The target is the Tir chaperone CesT, and the site poses a problem of mixed chemistry. Its N-terminal helix exposes tyrosine, valine and leucine right beside small hydroxyl groups, a histidine and basic side chains, so a binder has to cover greasy surface without stranding the polar groups around it.

Target sequence: MLTLTSYLHVLLRKLGLPFSENMGDDGIFSLKVDNFTYHFKVRGEKYLVIYSLVDASDTIVKECMSNILDMNHFSDEEHSPVFAYDNSARQFLIWNRQKAYDINDGSVLPQLEAIMAANEAIATLITHGKKELDAVVLGIKPQHMGIRC

Starting design, a 69-residue minibinder: SKNLTIEEIMQVLMLLIIGGFEDEDFDFFVEYYVTEEQLEELKEEYDEKGDDEIFKRAIDRMRKIGLLN

Predicted structure:
């Protein structure tokens, strides 16, 4: 956390995003972009973690879980996100990390963009899962068809 | 939050180099976070610890921009 606030200030200014000097007081720096909030945290004094939290009902989780696990498949993306689920909070946790020492050709911006893209992808899956569940309930699709996002 | 140590300033400058940040980003960081006294301290740190290649690149970049003599 030591230098992260001033580095993030430069980054946020470069992106044209708001900055508040109080954003880092709890050890988590949070940034709202459009309809989503992204969190920045230093873990173990050597990793920058960027993450988002996405609320999901138990029903939607059951509809989307296999498709979300598929999103954790092997990827050539440099900052490939991890999709996890917190049962007690009823939230998906989408996160990635990089080592401060191993930053080489990259910056925090590509890491953040990967989380933003993943967050939009999971939101799309949740929307499609709701449509598929509604179609099964209405009898438009067989319940055993298993079509998912 | 403008009270960075010289070590913190060095770390941010090296991160800006690694991250491929532009001259304008260096100008902003130095203007907002670094005092004139700290600029002199950075020159002394370079004279004493000039074997770090990333830090050398940061100092060279700042001299190119005109932020250091």
């Amino acid at each position: 956390m030591l230098t992260l606030t001033s580095y993030l200030h430069v980054l946020l200014r470069k992106l044209g995003l708001p900055f508040s000097e109080n954003m880092g007081d709890d050890g988590i720096f949070s940034l709202k972009v459009d309809n989503f909030t992204y969190h920045f945290k230093v873990r173990g004094e050597k990793y920058l973690v960027i993450y988002s939290l996405v609320d999901a009902s138990d029903t939607i989780v059951k509809e989307c879980m296999s498709n979300i696990l598929d999103m954790n498949h092997f990827s050539d993306e440099e900052h490939s996100p991890v999709f996890a689920y917190d049962n007690s909070a009823r939230q998906f946790l989408i996160w990635n990390r990089q080592k401060a020492y191993d930053i080489n050709d990259g910056s925090v911006l590509p890491q953040l963009e990967a989380i933003m893209a993943a967050n939009e992808a999971i939101a799309t899956l949740i929307t499609h899962g709701k449509k598929e569940l509604d179609a099964v309930v209405l009898g438009i699709k067989p319940q055993h068809m298993g079509i998912r996002c | 939050s403008k009270n960075l140590t010289i070590e913190e300033i060095m770390q941010v400058l090296m991160l800006l180099i690694i991250g491929g940040f532009e001259d304008e980003d260096f100008d902003f960081f130095v203007e907002y976070y670094v005092t004139e006294e700290q600029l002199e301290e950075l020159k002394e740190e370079y004279d004493e610890k000039g074997d770090d290649e990333i830090f050398k690149r940061a100092i060279d970049r700042m001299r190119k921009i005109g932020l250091l003599n």

The binder meets the site with two helices and the loop between them. Each variant is made from the best design so far, the parent, and compared with it. However plausible they look, all the structures and binding effects here are computed, not measured.

## E8L+F21H+Y33R

These swaps span the interface. Binder E8 in helix 1 rests on target T3, loop residue F21 covers target Y7, V10, L11 and K14, and Y33 in helix 2 touches target S6 and hydrogen-bonds to target H9.

The variant ranks lower and cannot be placed reliably on the target. Replacing two aromatics with more polar side chains may cost packing, but no swap is isolated.

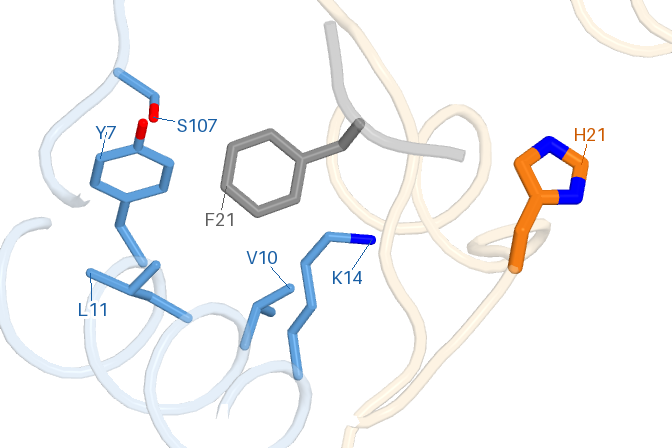
Binder F21H laid onto the parent's pose, with the old side chain gray, the new one orange, and target Y7, V10, L11 and K14 blue. In every panel, a dashed line is a polar contact in that particular model; the text goes by what most predictions agree on, which may be fewer bonds.

## D25V

Binder D25, in helix 2, lies against target K14 and forms a salt bridge with it. Valine gives a predicted loss. No dependable pose emerges, probably because valine cannot answer the lysine's charge.

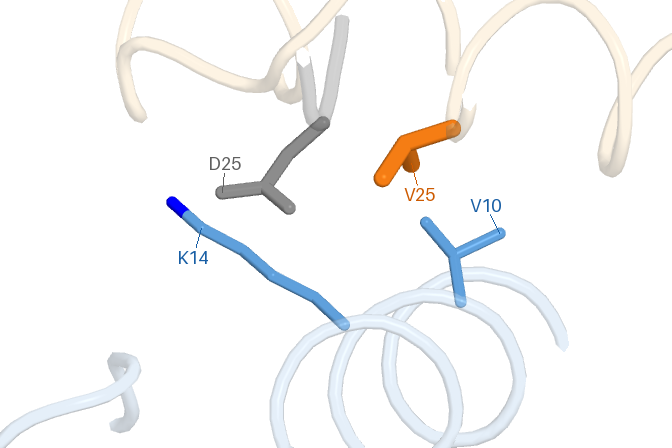
Binder D25V beside target V10 and K14.

## L4M+F21Y+Y33F

Binder L4, in the N-terminal loop, grazes target S6. F21 covers the patch around target Y7 and L11, and Y33 hydrogen-bonds to target H9.

This combination ranks below the parent, with its placement uncertain. It adds a hydroxyl at a largely nonpolar contact and removes one from a hydrogen bond, and either could be costly.

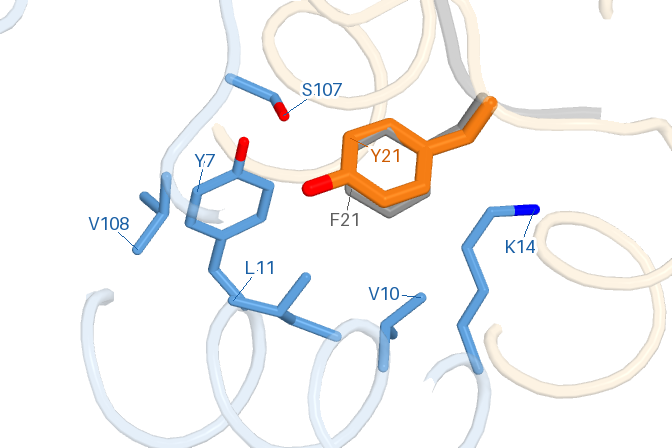
Binder F21Y laid onto the parent's pose, near target Y7, V10, L11 and K14.

## F28D

The ring of binder F28, in helix 2, lies across target H9, V10 and R13. Aspartate is a predicted loss and leaves the complex poorly defined. An acid might pair with the arginine, but broad nonpolar coverage seems to matter more.

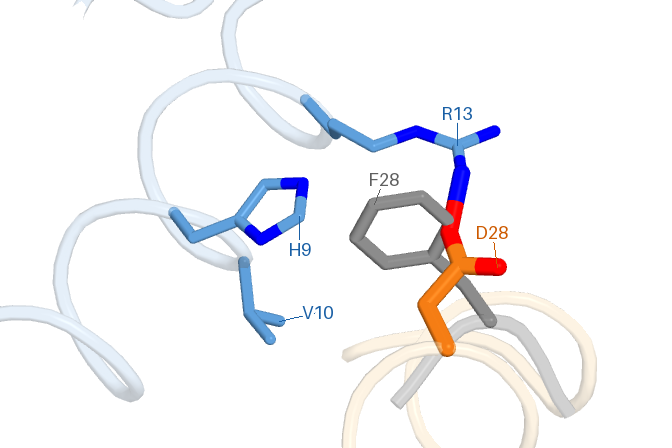
Binder F28D facing target H9, V10 and R13.

## Q11P+E22K+D25V

Binder Q11 in helix 1 only brushes target T3, while E22 in the loop and D25 both form salt bridges with target K14.

The variant ranks lower, without a settled binding mode. D25V was already unfavorable alone. The new lysine may also repel target K14, and proline may distort the helix.

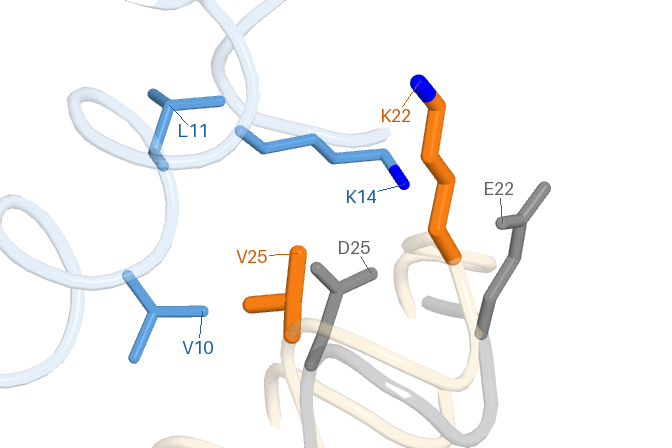
Binder D25V+E22K laid onto the parent's pose, with target V10, L11 and K14.

## V12I

Binder V12 sits in helix 1 against target T3, and isoleucine adds a single carbon. The result is a predicted loss. Space may be tight here, though there is no trustworthy pose in which to check.

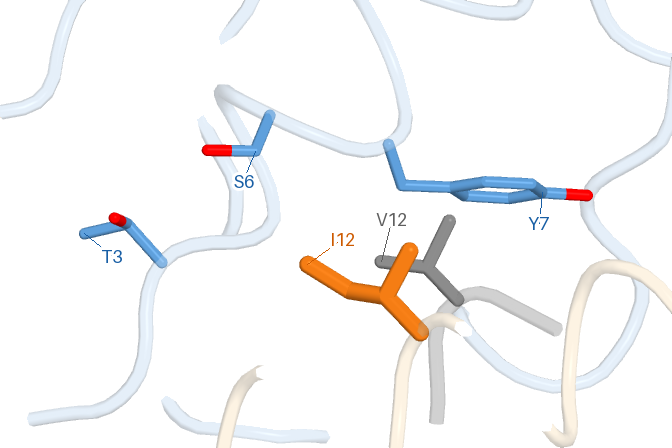
Binder V12I near target T3, S6 and Y7.

## F21L+E22D+D27E

In the binder's loop, F21 covers target Y7, V10, L11 and K14, and E22 pairs with that lysine. D27, in helix 2, has no lasting contact with the target.

The predicted gain is large, and this variant becomes the parent. Binder L21 still meets target Y7, L11 and K14, D22 keeps the salt bridge, and E27 stays out of steady contact. Target V10 loses its contact with position 21 but gains one with binder D25. The smaller loop residues may let this region seat more closely, although the three swaps cannot be credited separately.

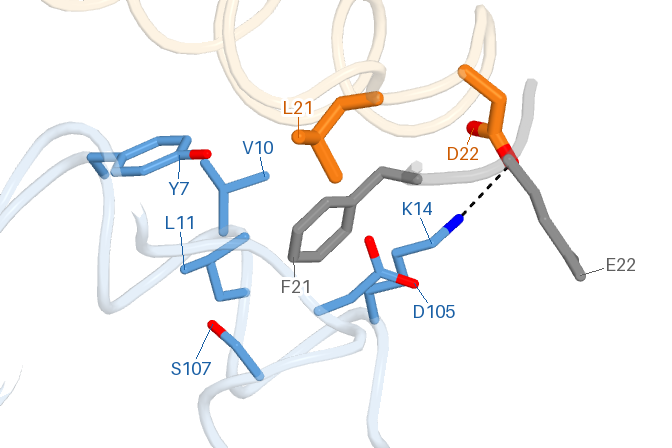
Binder F21L+E22D with target Y7, V10, L11 and K14.

## D25Y

Binder D25 now touches target V10 as well as pairing with target K14. With tyrosine here, the design ranks far lower.

The ring reaches target V10, L11 and K14 and hydrogen-bonds to target D105. Binder E24 picks up a salt bridge to target K14, and binder K2 meets target M23. However, the bridges from binder positions 22 and 25 disappear, as does the hydrogen bond from binder Y32 to target E21. The added contacts apparently cannot replace the original arrangement of acids around the lysine.

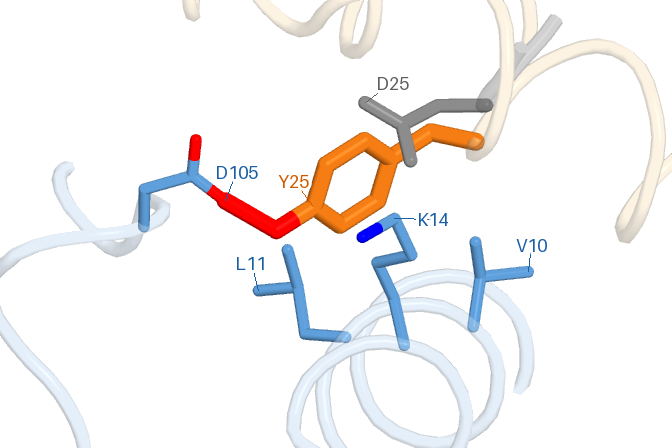
Binder D25Y among target V10, L11, K14 and D105.

## E8M+Q11S+V12W

All three positions lie in helix 1. In this parent, binder E8 hydrogen-bonds to the backbone of target L2, Q11 hydrogen-bonds to target T3, and V12 leans on the same threonine.

A large predicted loss follows, with no clear docking geometry. Methionine lacks the carboxylate, serine may be too short, and tryptophan may crowd a spot where even isoleucine was disfavored.

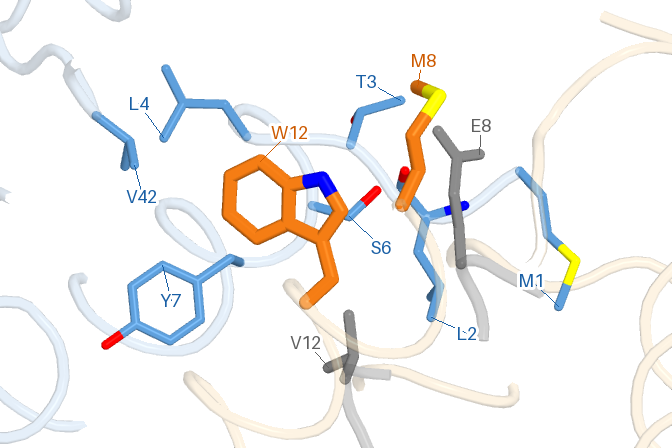
Binder V12W+E8M near target L2, T3, S6 and Y7.

## K2N+D25E+F28A

Binder K2, in the N-terminal loop, touches target L2. D25 meets target V10 and K14, and F28 spans target H9, V10 and R13.

This variant falls far below the parent, and its interface is unresolved. Removing the ring is a likely cause, so the result says little about whether the longer acid would be tolerated alone.

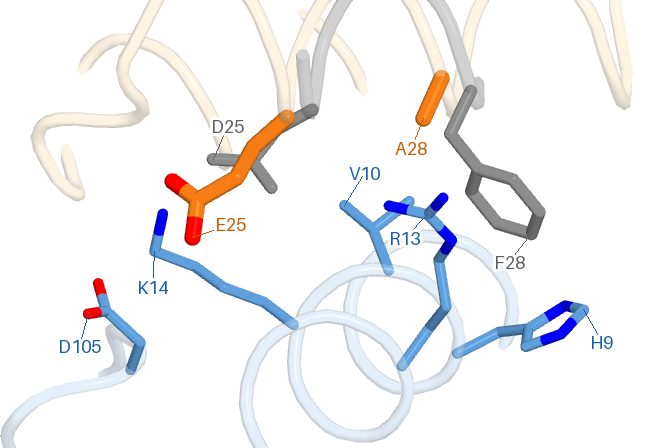
Binder D25E+F28A laid onto the parent's pose, with target H9, V10, R13 and K14.

## F28L

Here only binder F28 changes, keeping a hydrophobic side chain opposite target H9, V10 and R13. The predicted loss is large, and the binder finds no convincing position. Hydrophobicity alone seems insufficient, and the ring's reach or flat face is probably needed.

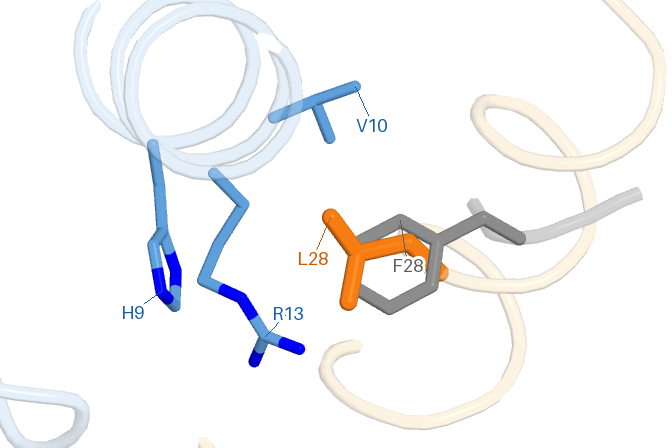
Binder F28L opposite target H9, V10 and R13.

## G19N

Binder G19, at the end of helix 1, makes only glancing contact with target Y7, I103 and N104. Asparagine ranks higher and is carried into the new parent.

N19 lies against target Y7 and hydrogen-bonds to it, while binder Y32 loses its hydrogen bond to target E21. A short amide plausibly suits this tyrosine, which offers both a ring and a polar hydroxyl.

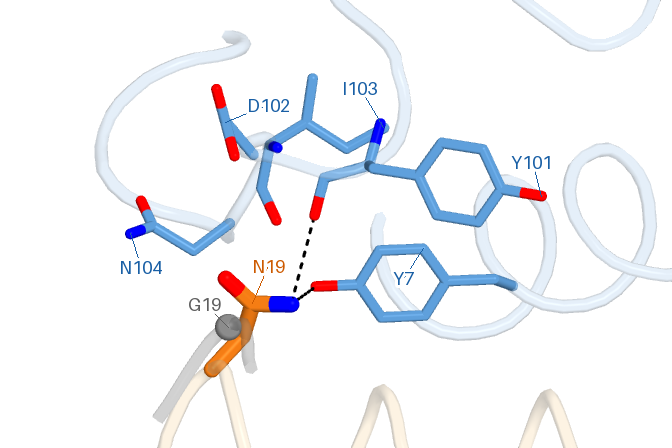
Binder G19N beside target Y7, I103 and N104.

## Q11Y+F28V+Y32F

Binder Q11 hydrogen-bonds to target T3, F28 covers target H9, V10 and R13, and Y32, a turn further along helix 2, rests on target H9. Together the swaps bring a predicted loss.

Y11 touches target T3 without the hydrogen bond, V28 reaches only target R13, and F32 meets target H9 and R13. Binder L4 and E8 also lose their packing against target S6 and L2, respectively. Thinner coverage at position 28 and the missing bond could both contribute.

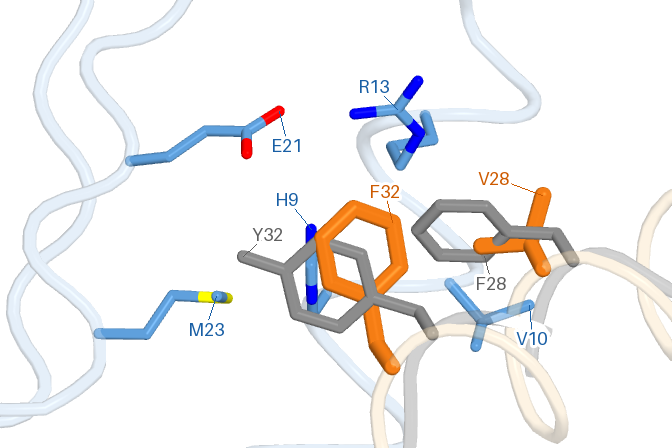
Binder F28V+Y32F with target H9, V10 and R13.

## N19E+F28Y+Y32R

Binder N19 hydrogen-bonds to target Y7, while F28 and Y32 share target H9, with F28 extending to target V10 and R13. The variant ranks lower.

E19 leaves target Y7 for target N104. Y28 keeps the ring's contacts and adds a hydrogen bond to target H9, which R32 also touches. Losing the bond to the tyrosine, or bringing positive charge near target R13, may outweigh that addition.

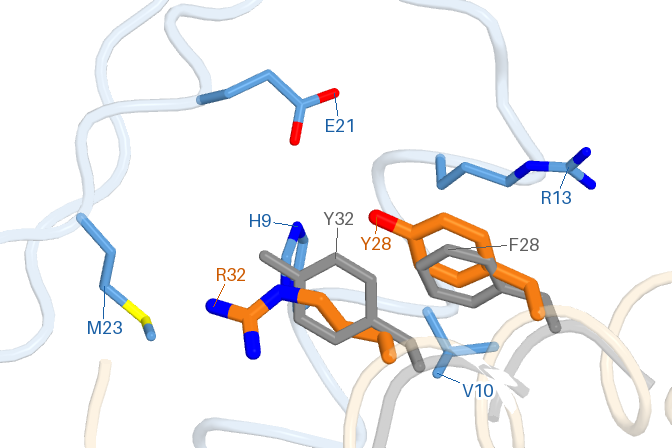
Binder F28Y+Y32R near target H9, V10, R13 and E21.

## E8K

Binder E8 nestles against target L2 and hydrogen-bonds to its backbone. Reversing the charge produces a predicted loss.

K8 touches target T3 instead, and binder L4 slips off target S6. Glutamate can accept a hydrogen bond from a backbone NH at the start of a helix and lysine cannot, which probably explains the difference.

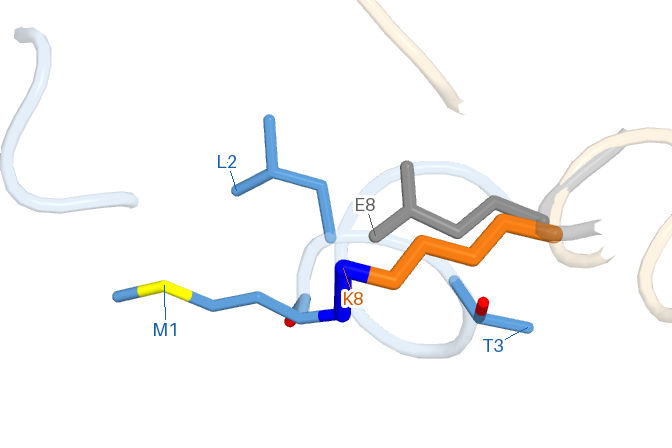
Binder E8K beside target M1, L2 and T3.

## F29E

Binder F29, in helix 2, presses on target V10. Glutamate ranks far lower and yields no reliable complex. A charge is likely to be poorly solvated against valine, and losing the ring may also disturb the binder's own packing.

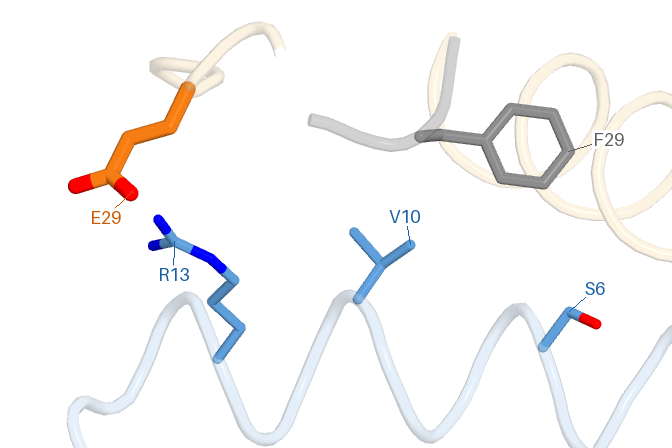
Binder F29E laid onto the parent's pose, with target S6, V10 and R13.

## N19Q+Y32Q+Y33T

Binder N19 bonds to target Y7. Y32 and Y33 both contact target H9, and Y33 also hydrogen-bonds to it and touches target S6.

The outcome is a large predicted loss, with the pose in doubt. Taking both rings away from the histidine is a plausible cause, and the longer amide may fit the tyrosine less well.

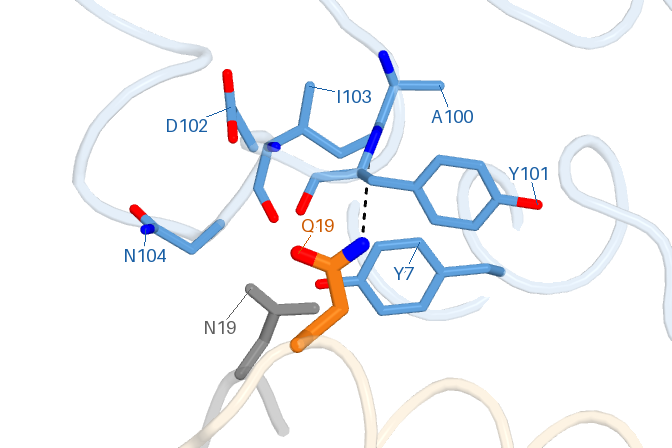
Binder N19Q near target Y7, I103 and N104.

## E8A+L15I+F29L

Binder E8 holds the backbone of target L2, L15 in helix 1 lies on target Y7, and F29 meets target V10.

This variant ranks far below the parent, and its contacts cannot be read with confidence. Alanine removes a hydrogen-bond acceptor and the other swaps reshape nonpolar contacts, so any of them could be responsible.

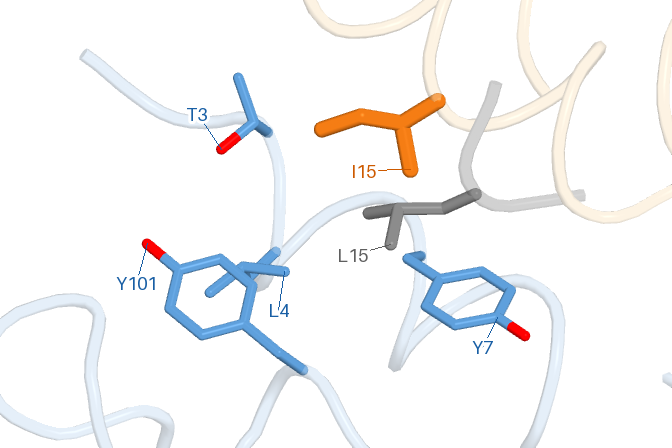
Binder L15I with target T3, L4, Y7 and Y101.

## What the predictions favor

The best design overall is the start plus G19N+F21L+E22D+D27E. It ranks far higher than the starting design, and its interface is predicted with confidence.

Final sequence: SKNLTIEEIMQVLMLLIINGLDDEDFEFFVEYYVTEEQLEELKEEYDEKGDDEIFKRAIDRMRKIGLLN

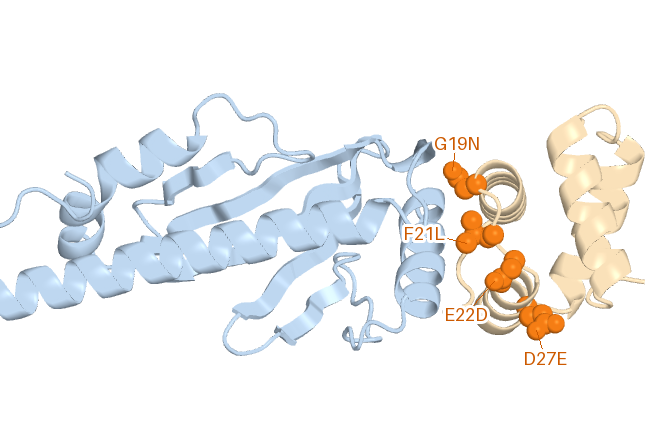
The final complex, with the target pale blue, the binder pale orange and side chains that differ from the start as orange spheres.

Along binder helix 1, the predictions favor glutamate at 8 for the backbone of target L2, with glutamine at 11 and a compact valine at 12 for target T3. Leucines at 15 and 16 cover target Y7, though 16 was never varied, and a short amide at 19 adds a hydrogen bond to it.

Around the loop, they favor leucine at 21 and aspartates at 22 and 25, both paired with target K14. The choices at 21 and 22 are supported only as a set with D27E. On helix 2, they favor keeping the aromatics: F28 across target H9, V10 and R13, F29 on target V10, and Y32 and Y33 against target H9, although those tyrosines were changed only in combinations.

The single swaps give the clearest predicted warnings: avoid positive charge at binder position 8, extra bulk at 12, loss of the acid at 25, loss of the ring at 28, and an acid at 29.